# Reading a nanobody interface on a Sel1 repeat protein

The target is a Sel1 repeat family protein from Skeletonema marinoi, or possibly one domain of it.

Target sequence: MKATARSAACRLLEEAAIAGHPQARYNLAGYEWRNERFDRAVKHWIIAANLGYDDSIQRLKESYKDGLVSKEDFAGALRAHQAAIDATKSPQREAAEKYLAKNAHRIIYN

The site combines helical residues (Trp33, Arg34, Phe38, Asp39, Tyr64, Lys65 and Asp66) with loop residues (Glu36, Gly67 and Leu68). The binder is a 113-residue nanobody, whose three variable loops are CDR1, CDR2 and CDR3.

Starting binder: EVQLVESGGGVVQPGGSLRLSCVASRIPPGVSLLAWYRQTPGNQRDWLATISKQSNATYADSVKGRFTVSRDNAKNTVYLQMNSLRPEDTALYYCRDLNKNYWGQGTLVTVSS

In silico complex, binder last:
Amino acid sequence: MKATARSAACRLLEEAAIAGHPQARYNLAGYEWRNERFDRAVKHWIIAANLGYDDSIQRLKESYKDGLVSKEDFAGALRAHQAAIDATKSPQREAAEKYLAKNAHRIIYN
Amino acid sequence: EVQLVESGGGVVQPGGSLRLSCVASRIPPGVSLLAWYRQTPGNQRDWLATISKQSNATYADSVKGRFTVSRDNAKNTVYLQMNSLRPEDTALYYCRDLNKNYWGQGTLVTVSS
């Protein structure tokens, strides 16, 4: 299904998932950290930052200060985080959000 | 009771070397992730090096090539070998367990002619 309306619906679902999904990624990072898998924890914080989650940026900043994430990876995460925030504010995304809220048939098992 | 104790600081001339130790006493199963920092008066602590349980190490650009971090897991000790010391390396040096967020009390290094 590749209709333009379906693409907008997918984007609205992605926005809703981003809001919920980034926090799950952040929490997974905490789990990995407590189990002494520090490299995995950093990777999950980067993923959450790429999805626009603010708290992961704080964790990555501390990780950079402590030599756990490279300058390049931290800078990349900051750029991706800003891009994710900018994308969620487009007028097209607002319209797609309204559409997906009414037509969330893709998520059957809620 | 958990303690991190730095030692090996002292006075050395420029170009000299010192080896700092960070001993983790009474910490089963030992230090998993440890970092070295230094602090001069009026400044924030600067990160220098981090070493994992598997002896993987990272370094700040300012000390790369002059400082080497290593560990002896049997002695629960992490070392900082400091070579080619300069007057600007004068500072209070700290170790820190990054996983459990314990700090040592520091050991003073003075590089002076």
């Amino acid at each position: 299904m590749k209709a333009t309306a379906r693409s907008a619906a997918c984007r609205l679902l992605e926005e809703a998932a981003i809001a919920g999904h980034p926090q799950a990624r952040y929490n997974l990072a905490g789990y990995e950290w407590r189990n002494e898998r520090f490299d995995r924890a950093v990777k999950h914080w980067i993923i959450a930052a790429n999805l626009g989650y603010d708290d992961s940026i704080q964790r990555l900043k501390e990780s950079y200060k402590d030599g756990l994430v490279s300058k390049e990876d931290f800078a990349g995460a900051l750029r991706a985080h800003q891009a994710a925030i900018d994308a969620t504010k487009s007028p097209q995304r607002e319209a797609a959000e309204k559409y997906l809220a009414k037509n969330a048939h893709r998520i059957i098992y809620n | 009771e958990v303690q991190l104790v730095e030692s090996g600081g002292g006075v050395v001339q420029p170009g000299g070397s010192l080896r700092l130790s960070c001993v983790a006493s009474r910490i089963p199963p030992g230090v998993s992730l440890l970092a070295w920092y230094r602090q001069t008066p009026g400044n924030q602590r600067d990160w220098l090096a981090t070493i994992s349980k598997q002896s993987n190490a990272t370094y700040a650009d300012s000390v790369k090539g002059r400082f080497t971090v290593s560990r002896d897991n049997a002695k629960n000790t992490v070392y900082l070998q400091m070579n080619s010391l300069r007057p600007e390396d004068t500072a209070l040096y700290y170790c820190r367990d990054l996983n459990k967020n314990y700090w040592g009390q520091g050991t003073l290094v003075t590089v002076s002619s």

Numbering runs sequentially along each chain, without an antibody scheme. All structures and binding outcomes here are computed, not measured. Every trial edits the binder and is compared with the running best, initially the starting design.

## CDR1 and CDR3 at the aromatic and acidic patch

Trial 1. Do L33F and R96G together leave binding intact?

Prediction: No, they impair it. Binder Leu33, in CDR1, packs against target Phe38 and Leu68, while binder Arg96, in CDR3, forms a salt bridge with target Asp66. The variant has no reliable pose. Phenylalanine may crowd the hydrophobic patch and glycine cannot pair with an acid, so either edit could be responsible.

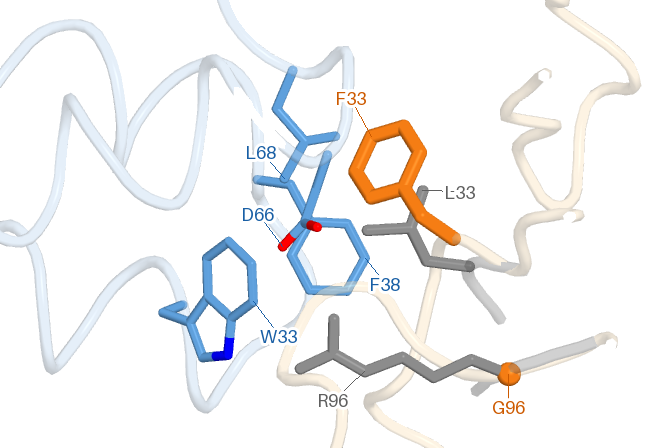
L33F and R96G overlaid on the earlier pose, with old side chains gray, new ones orange, and target Trp33, Phe38, Asp66 and Leu68 blue. Throughout, dashed lines are the polar contacts of just the one model drawn; a bond that most other predictions lack is treated as absent in the text.

Trial 2. Would N99K tighten or loosen the grip on the target?

Prediction: Tighten it. Binder Asn99, in CDR3, simply rests against target Phe38. Lysine keeps that contact, packs along target Arg34 and Glu36, hydrogen-bonds to the Arg34 backbone and forms a salt bridge with Glu36. A long hydrocarbon stem with a positive tip seems well suited to an aromatic ring beside an acid. N99K joins the running best.

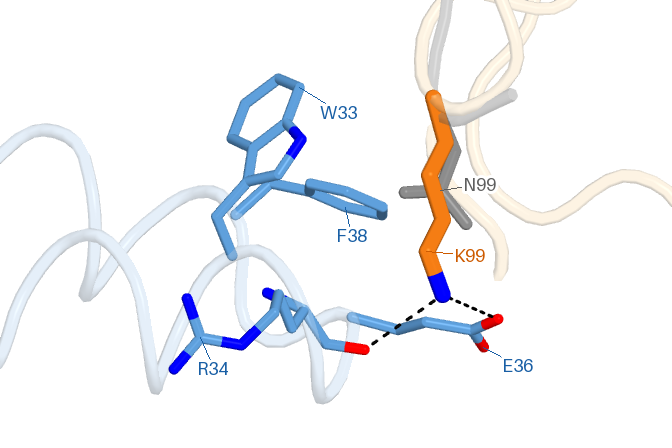
N99K beside target Trp33, Arg34, Glu36 and Phe38.

Trial 3. Is binding enhanced by R96S with L98I?

Prediction: No, diminished. In the running best, binder Arg96 pairs with target Asp66, and binder Leu98 lies against target Asp66 and Leu68. The variant cannot be placed with confidence. Serine is short and uncharged, making the missing salt bridge a plausible cause, though the edits are not separated.

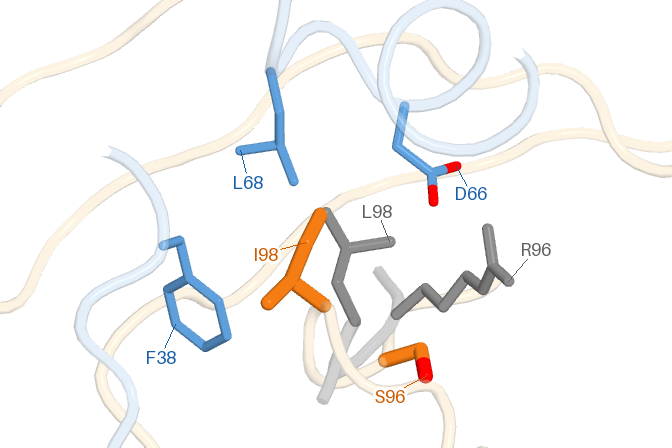
L98I and R96S near target Phe38, Asp66 and Leu68.

Trial 4. Suppose L33A were introduced. What would happen to binding?

Prediction: It would probably weaken greatly. Binder Leu33 now sits among target Trp33, Phe38 and Leu68, and with alanine no dependable pose emerges. This lone edit shows that the position matters: a methyl group probably cannot fill the hydrophobic space that leucine occupies.

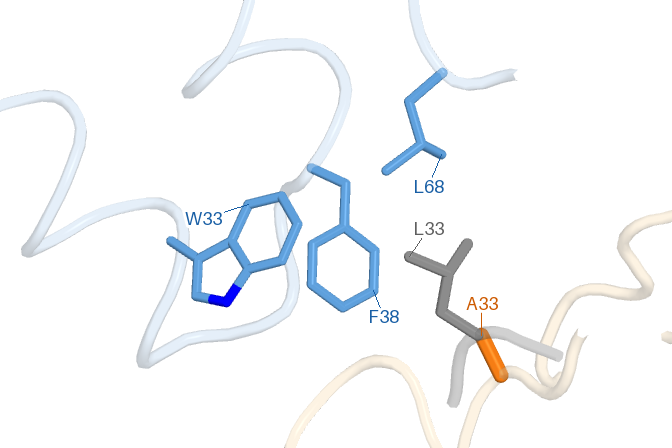
L33A among target Trp33, Phe38 and Leu68.

## Around the Asp66–Leu68 stretch and the binder's outer loops

Trial 5. Categorise T50P, T58N and L98I together: affinity-enhancing, affinity-reducing or affinity-neutral?

Prediction: Strongly affinity-reducing. In CDR2, binder Thr50 and Thr58 hydrogen-bond to the backbone of target Asp66 and Gly67, respectively, while binder Leu98 packs against Asp66 and Leu68. The variant's placement is uncertain. Proline cannot donate a hydrogen bond, but the other edits may contribute.

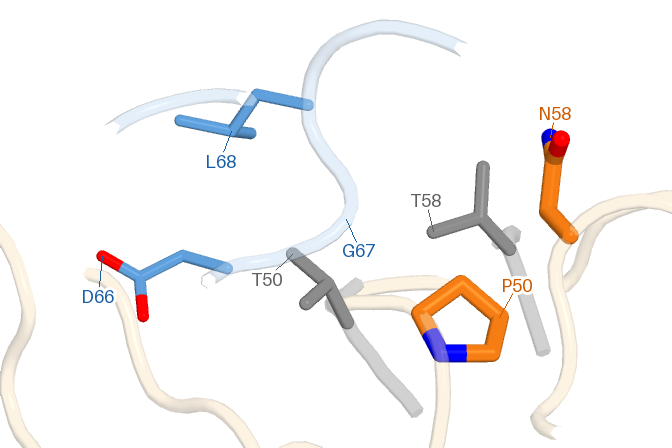
T58N and T50P overlaid on the earlier pose, near target Asp66, Gly67 and Leu68.

Trial 6. Hypothetically, would P29L make this binder worse or better?

Prediction: Worse. Neither proline nor leucine at this CDR1 position touches the target consistently, so contacts do not explain the result. Proline's rigidity may help shape the loop that carries binder Leu33.

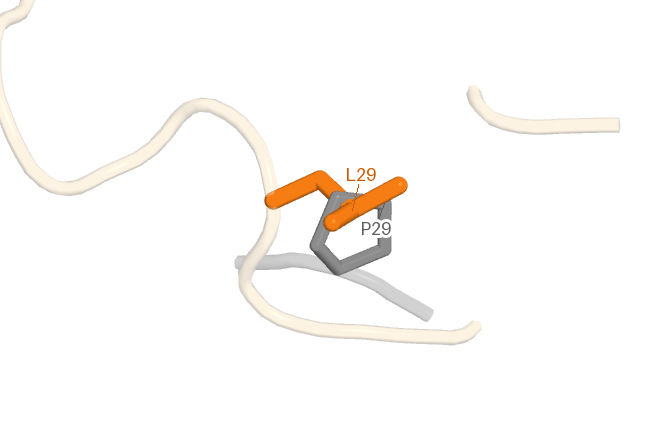
P29L, with no target residue close enough to draw.

Trial 7. Do Q54K, A57T, L98I and K99R leave binding intact?

Prediction: No, they impair it severely. Binder Gln54 and Ala57, in CDR2, have no lasting target contacts. Binder Leu98 meets target Asp66 and Leu68, and binder Lys99 engages target Arg34, Glu36 and Phe38. No credible pose remains. Both CDR3 edits preserve chemical class while changing shape, but the blame cannot be assigned.

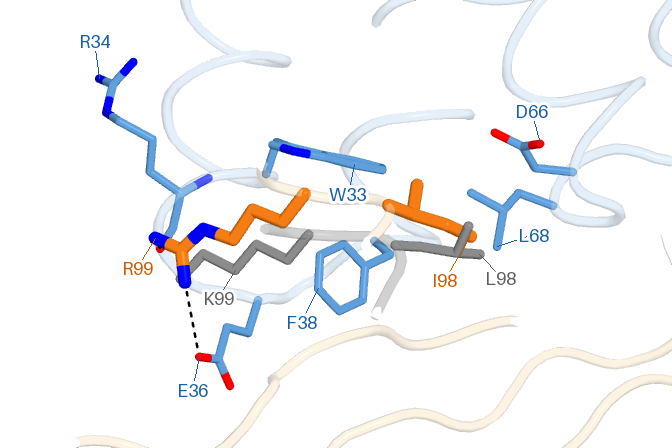
K99R and L98I near target Trp33, Arg34, Glu36, Phe38, Asp66 and Leu68.

Trial 8. Would T50P alone tighten or loosen the grip?

Prediction: Loosen it sharply. Binder Thr50 hydrogen-bonds to the backbone of target Asp66, and the proline variant finds no settled position. In this background, the design apparently cannot absorb the loss of the hydroxyl or the added backbone constraint. This edit could account for much of the decline in trial 5.

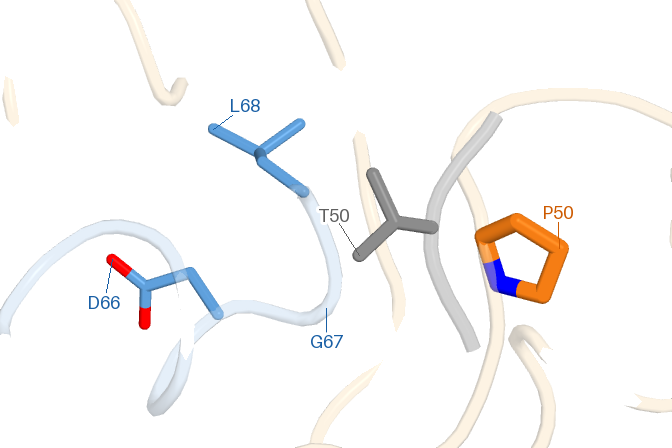
T50P overlaid on the earlier pose, beside target Asp66, Gly67 and Leu68.

Trial 9. Is binding enhanced by V31L, L34M, S52N and K100Y together?

Prediction: Yes, enhanced. These edits span all three CDRs, yet none of the positions holds a steady target contact before or after. Binder Ser32 even loses its packing against target Glu36 and Phe38, and binder Thr58 loses its hydrogen bond to target Gly67. Contacts do not explain the gain, which might come from loop shape or internal packing. All four edits are carried forward.

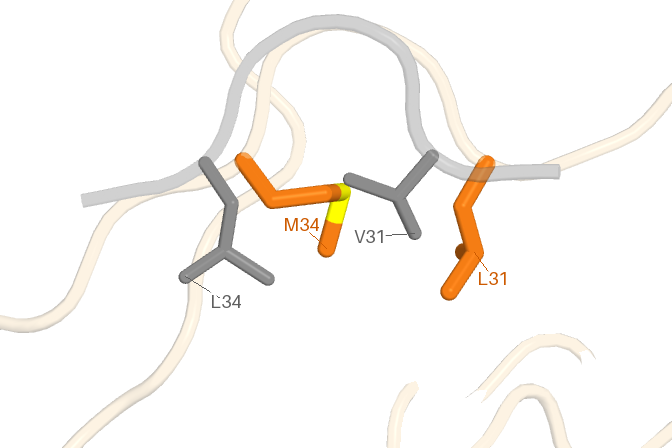
V31L and L34M, with no target residue near enough to show.

## The loops facing Glu36 and Asp66

Trial 10. Suppose R96N and K99L were introduced. What would happen to binding?

Prediction: It would probably weaken greatly. Binder Arg96 and Lys99 form salt bridges with target Asp66 and Glu36, respectively. Both replacements are neutral, and leucine also lacks the tip that can hydrogen-bond to the target's Arg34 backbone. The pose becomes unreliable, consistent with an acidic site that needs positive partners.

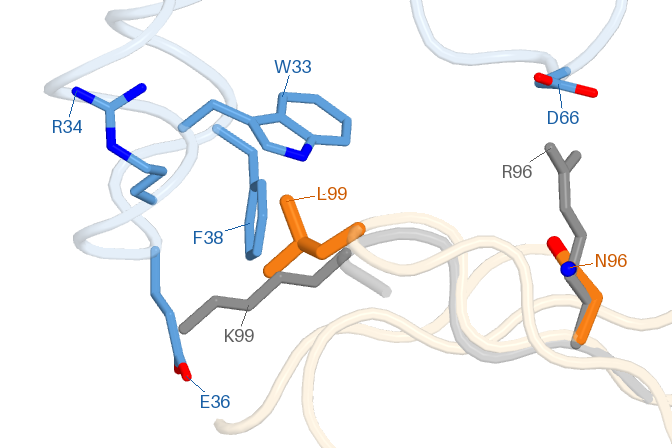
K99L and R96N overlaid on the earlier pose, near target Trp33, Arg34, Glu36, Phe38 and Asp66.

Trial 11. Is the pair K53R and L98I affinity-enhancing, affinity-reducing or affinity-neutral?

Prediction: Affinity-enhancing. At binder position 53, in CDR2, arginine preserves lysine's salt bridge with target Glu36. Binder Ile98 keeps leucine's contact with target Asp66 and adds packing against target Trp33, while binder Ser32 gains a hydrogen bond to Glu36. Isoleucine's branching may suit the tryptophan ring, though neither edit earns the credit alone. L98I, present in earlier losing combinations, is evidently acceptable here. Both edits enter the running best.

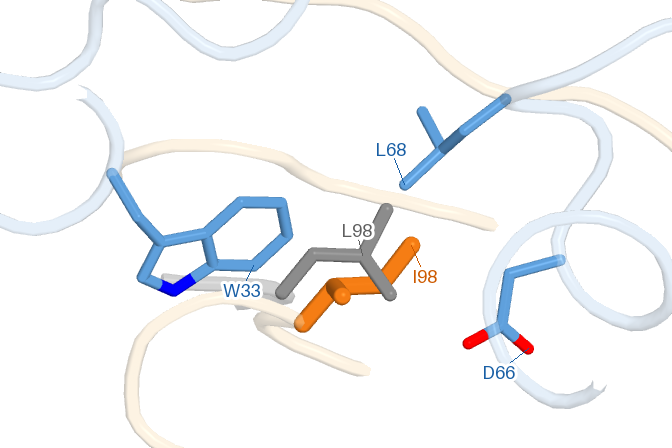
L98I beside target Trp33, Asp66 and Leu68.

Trial 12. Would S55G make the binder worse or better?

Prediction: Neither better nor worse. This CDR2 position makes no steady target contact as serine or glycine, so its hydroxyl seems dispensable. The running best keeps Ser55.

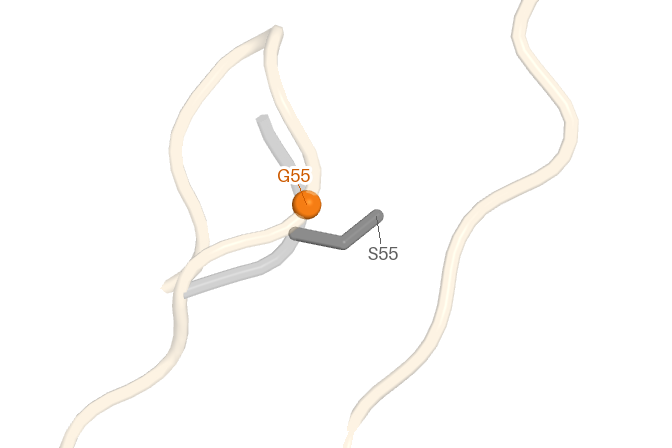
S55G, with no target residue within drawing range.

Trial 13. Do G30P, T58N and K99R leave binding intact?

Prediction: No, they impair it. Binder position 30 has no stable target contact either way, and Asn58 loses threonine's faint touch on target Gly67. Binder Arg99 keeps the salt bridge to target Glu36, the hydrogen bond to the Arg34 backbone and the packing on Glu36 and Phe38, but no longer packs on Arg34. These modest losses may matter, as may proline's stiffening of CDR1.

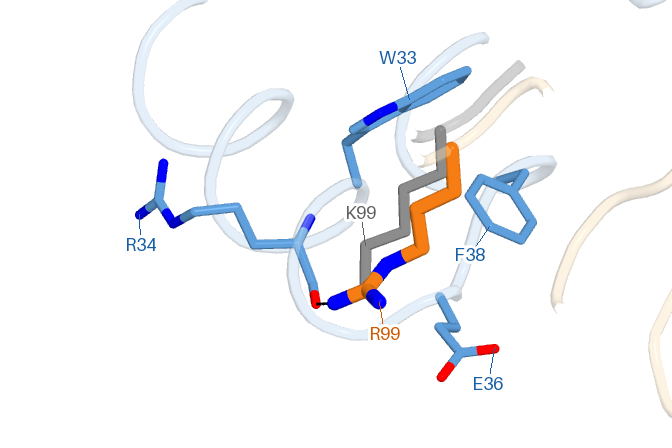
K99R beside target Trp33, Arg34, Glu36 and Phe38.

## Across the Phe38 and Leu68 surface

Trial 14. Would L33F, T58S, K99I and Y100F tighten or loosen the grip?

Prediction: Loosen it considerably. Binder Thr58 and Tyr100 only graze target Gly67 and Glu36, respectively. The likelier culprits are a bulky ring where binder Leu33 meets target Phe38 and Leu68, and the removal of binder Lys99's charge beside Glu36. With no trustworthy pose, this remains an inference.

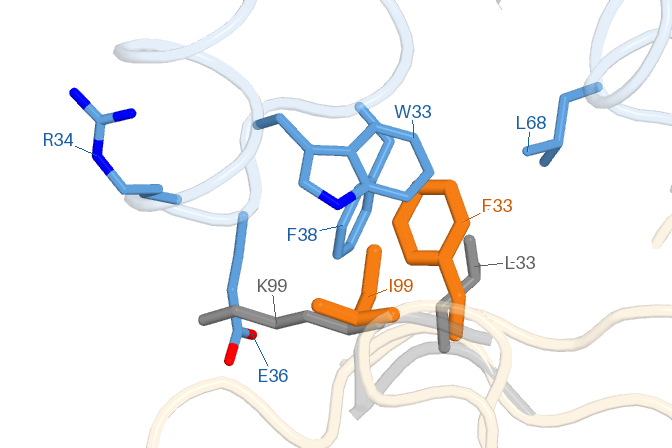
K99I and L33F overlaid on the earlier pose, near target Trp33, Arg34, Glu36, Phe38 and Leu68.

Trial 15. Is binding enhanced by L33R, R53Y, R96S and I98L together?

Prediction: No, greatly diminished. The edits put a charge where binder Leu33 meets target Phe38 and Leu68, remove the arginines paired with target Glu36 and Asp66, and reverse the change that accompanied packing on target Trp33. The variant has no convincing placement, and any of these could contribute.

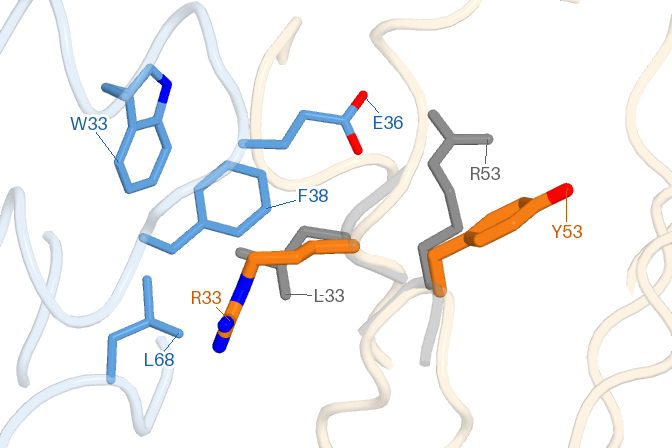
L33R and R53Y overlaid on the earlier pose, near target Trp33, Glu36, Phe38 and Leu68.

Trial 16. Suppose L33I, T50N and R96Y were introduced. What would happen to binding?

Prediction: It would probably weaken greatly. Binder Thr50 and Arg96 both hold target Asp66, through its backbone and side chain, respectively. Asparagine changes the hydrogen-bonding geometry and tyrosine lacks the charge, while isoleucine reshapes the residue facing target Phe38 and Leu68. The pose is unresolved, and isoleucine cannot be judged separately.

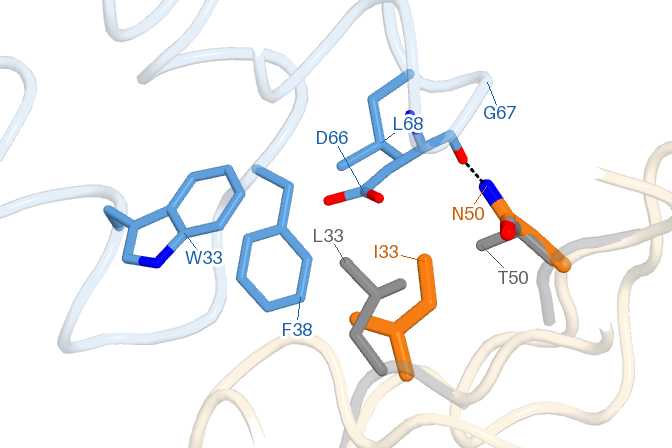
L33I and T50N near target Trp33, Phe38, Asp66, Gly67 and Leu68.

## CDR2 and the neighbouring contacts

Trial 17. Categorise S55G, T58N and K99R together: affinity-enhancing, affinity-reducing or affinity-neutral?

Prediction: Affinity-reducing. Binder Gly55 and Asn58 make no steady contacts, so threonine's light touch on target Gly67 is gone. Binder Arg99 hydrogen-bonds to the backbone of target Trp33 and Arg34 and packs on Arg34 and Phe38, but loses lysine's contacts with Glu36, including the salt bridge. S55G alone is neutral, which points to the pair shared with trial 13. Arginine's broader head may fit less well than lysine's tip.

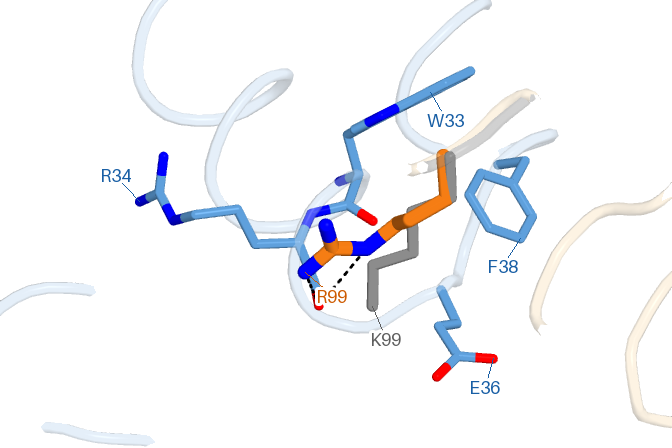
K99R near target Trp33, Arg34, Glu36 and Phe38.

Trial 18. Hypothetically, would T50P, N56K and T58N make the binder worse or better?

Prediction: Better. Binder Pro50 trades threonine's hydrogen bond to the target's Asp66 backbone for packing against Gly67 and Leu68. At binder position 56, previously without steady contact, lysine forms a salt bridge with target Asp39, and binder Asn58 hydrogen-bonds to the Gly67 backbone. Binder Trp47, in the framework, gives up its own hydrogen bond to the Asp66 backbone and gains packing on target Lys65.

Since T50P alone is heavily penalised in trial 8, context matters. The new salt bridge may support a slightly different seating, but the edits adopted in trials 9 and 11 could also help. All three changes are carried forward.

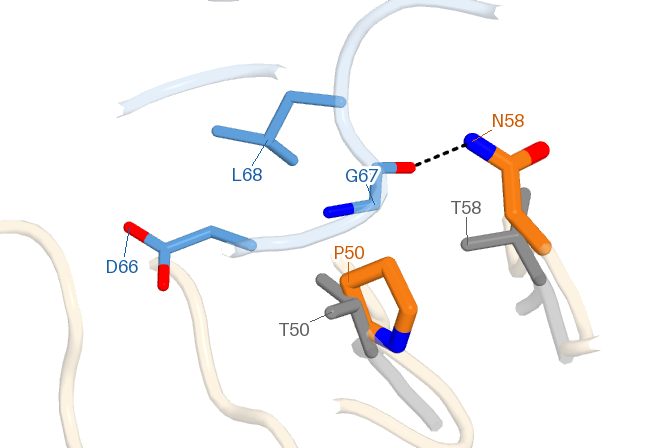
T50P and T58N beside target Asp66, Gly67 and Leu68.

Trial 19. Do L33S and P50D leave binding intact?

Prediction: No, they impair it severely. Binder Leu33 packs against target Phe38 and Leu68, and binder Pro50 against Gly67 and Leu68. Both replacements bring polar groups to this largely nonpolar surface, and aspartate may also repel target Asp66. No firm pose is found.

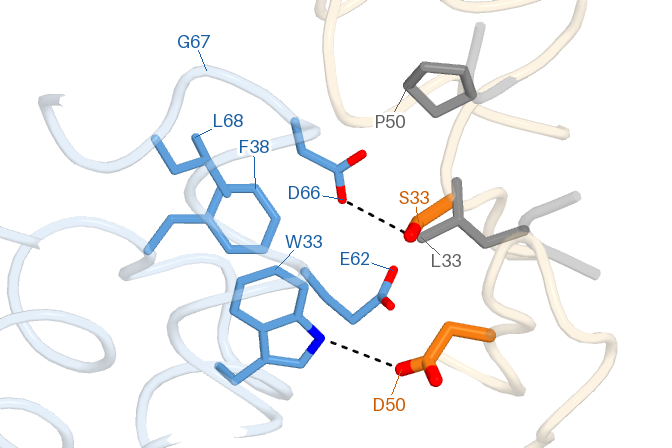
L33S and P50D near target Trp33, Phe38, Glu62, Asp66, Gly67 and Leu68.

## What the target wants from a binder

The overall best is the design from trial 18, carrying V31L, L34M, T50P, S52N, K53R, N56K, T58N, L98I, N99K and K100Y. It is predicted to bind far better than the starting design, with a confidently modelled interface.

Final binder: EVQLVESGGGVVQPGGSLRLSCVASRIPPGLSLMAWYRQTPGNQRDWLAPINRQSKANYADSVKGRFTVSRDNAKNTVYLQMNSLRPEDTALYYCRDIKYNYWGQGTLVTVSS

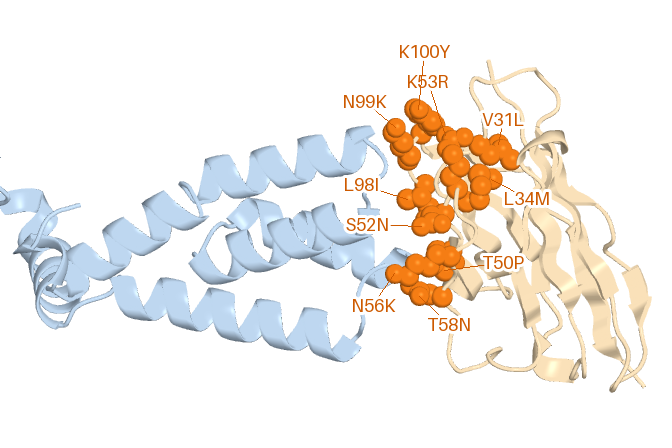
The whole final complex, with the target pale blue, the binder pale orange and side chains that differ from the start as orange spheres.

The predictions favor a hydrophobic centre bordered by positive charges. Binder Leu33 covers target Phe38 and Leu68, and Ile98 meets target Trp33 and Asp66. Binder Arg96 pairs with target Asp66, Arg53 and Lys99 with Glu36, and Lys56 with Asp39. The clearest single-edit evidence supports leucine over alanine at binder position 33 and lysine over asparagine at 99.

Around these, binder Ser32 hydrogen-bonds to target Glu36. In the framework, Tyr37 hydrogen-bonds to target Asp66 and Trp47 packs along Lys65, Asp66 and Gly67, although neither is tested by an edit. Binder Pro50 and Asn58 are favored as a set with Lys56, in the final background.

The predictions argue against shrinking binder Leu33, replacing Pro29 with leucine, or introducing Pro50 without supporting changes. Every variant that replaces Leu33, Arg96 or Lys99 fares worse, even with arginine at 99, though most of that evidence comes from combined edits. They likewise favor keeping negative charge away from binder position 50, beside the target's Asp66.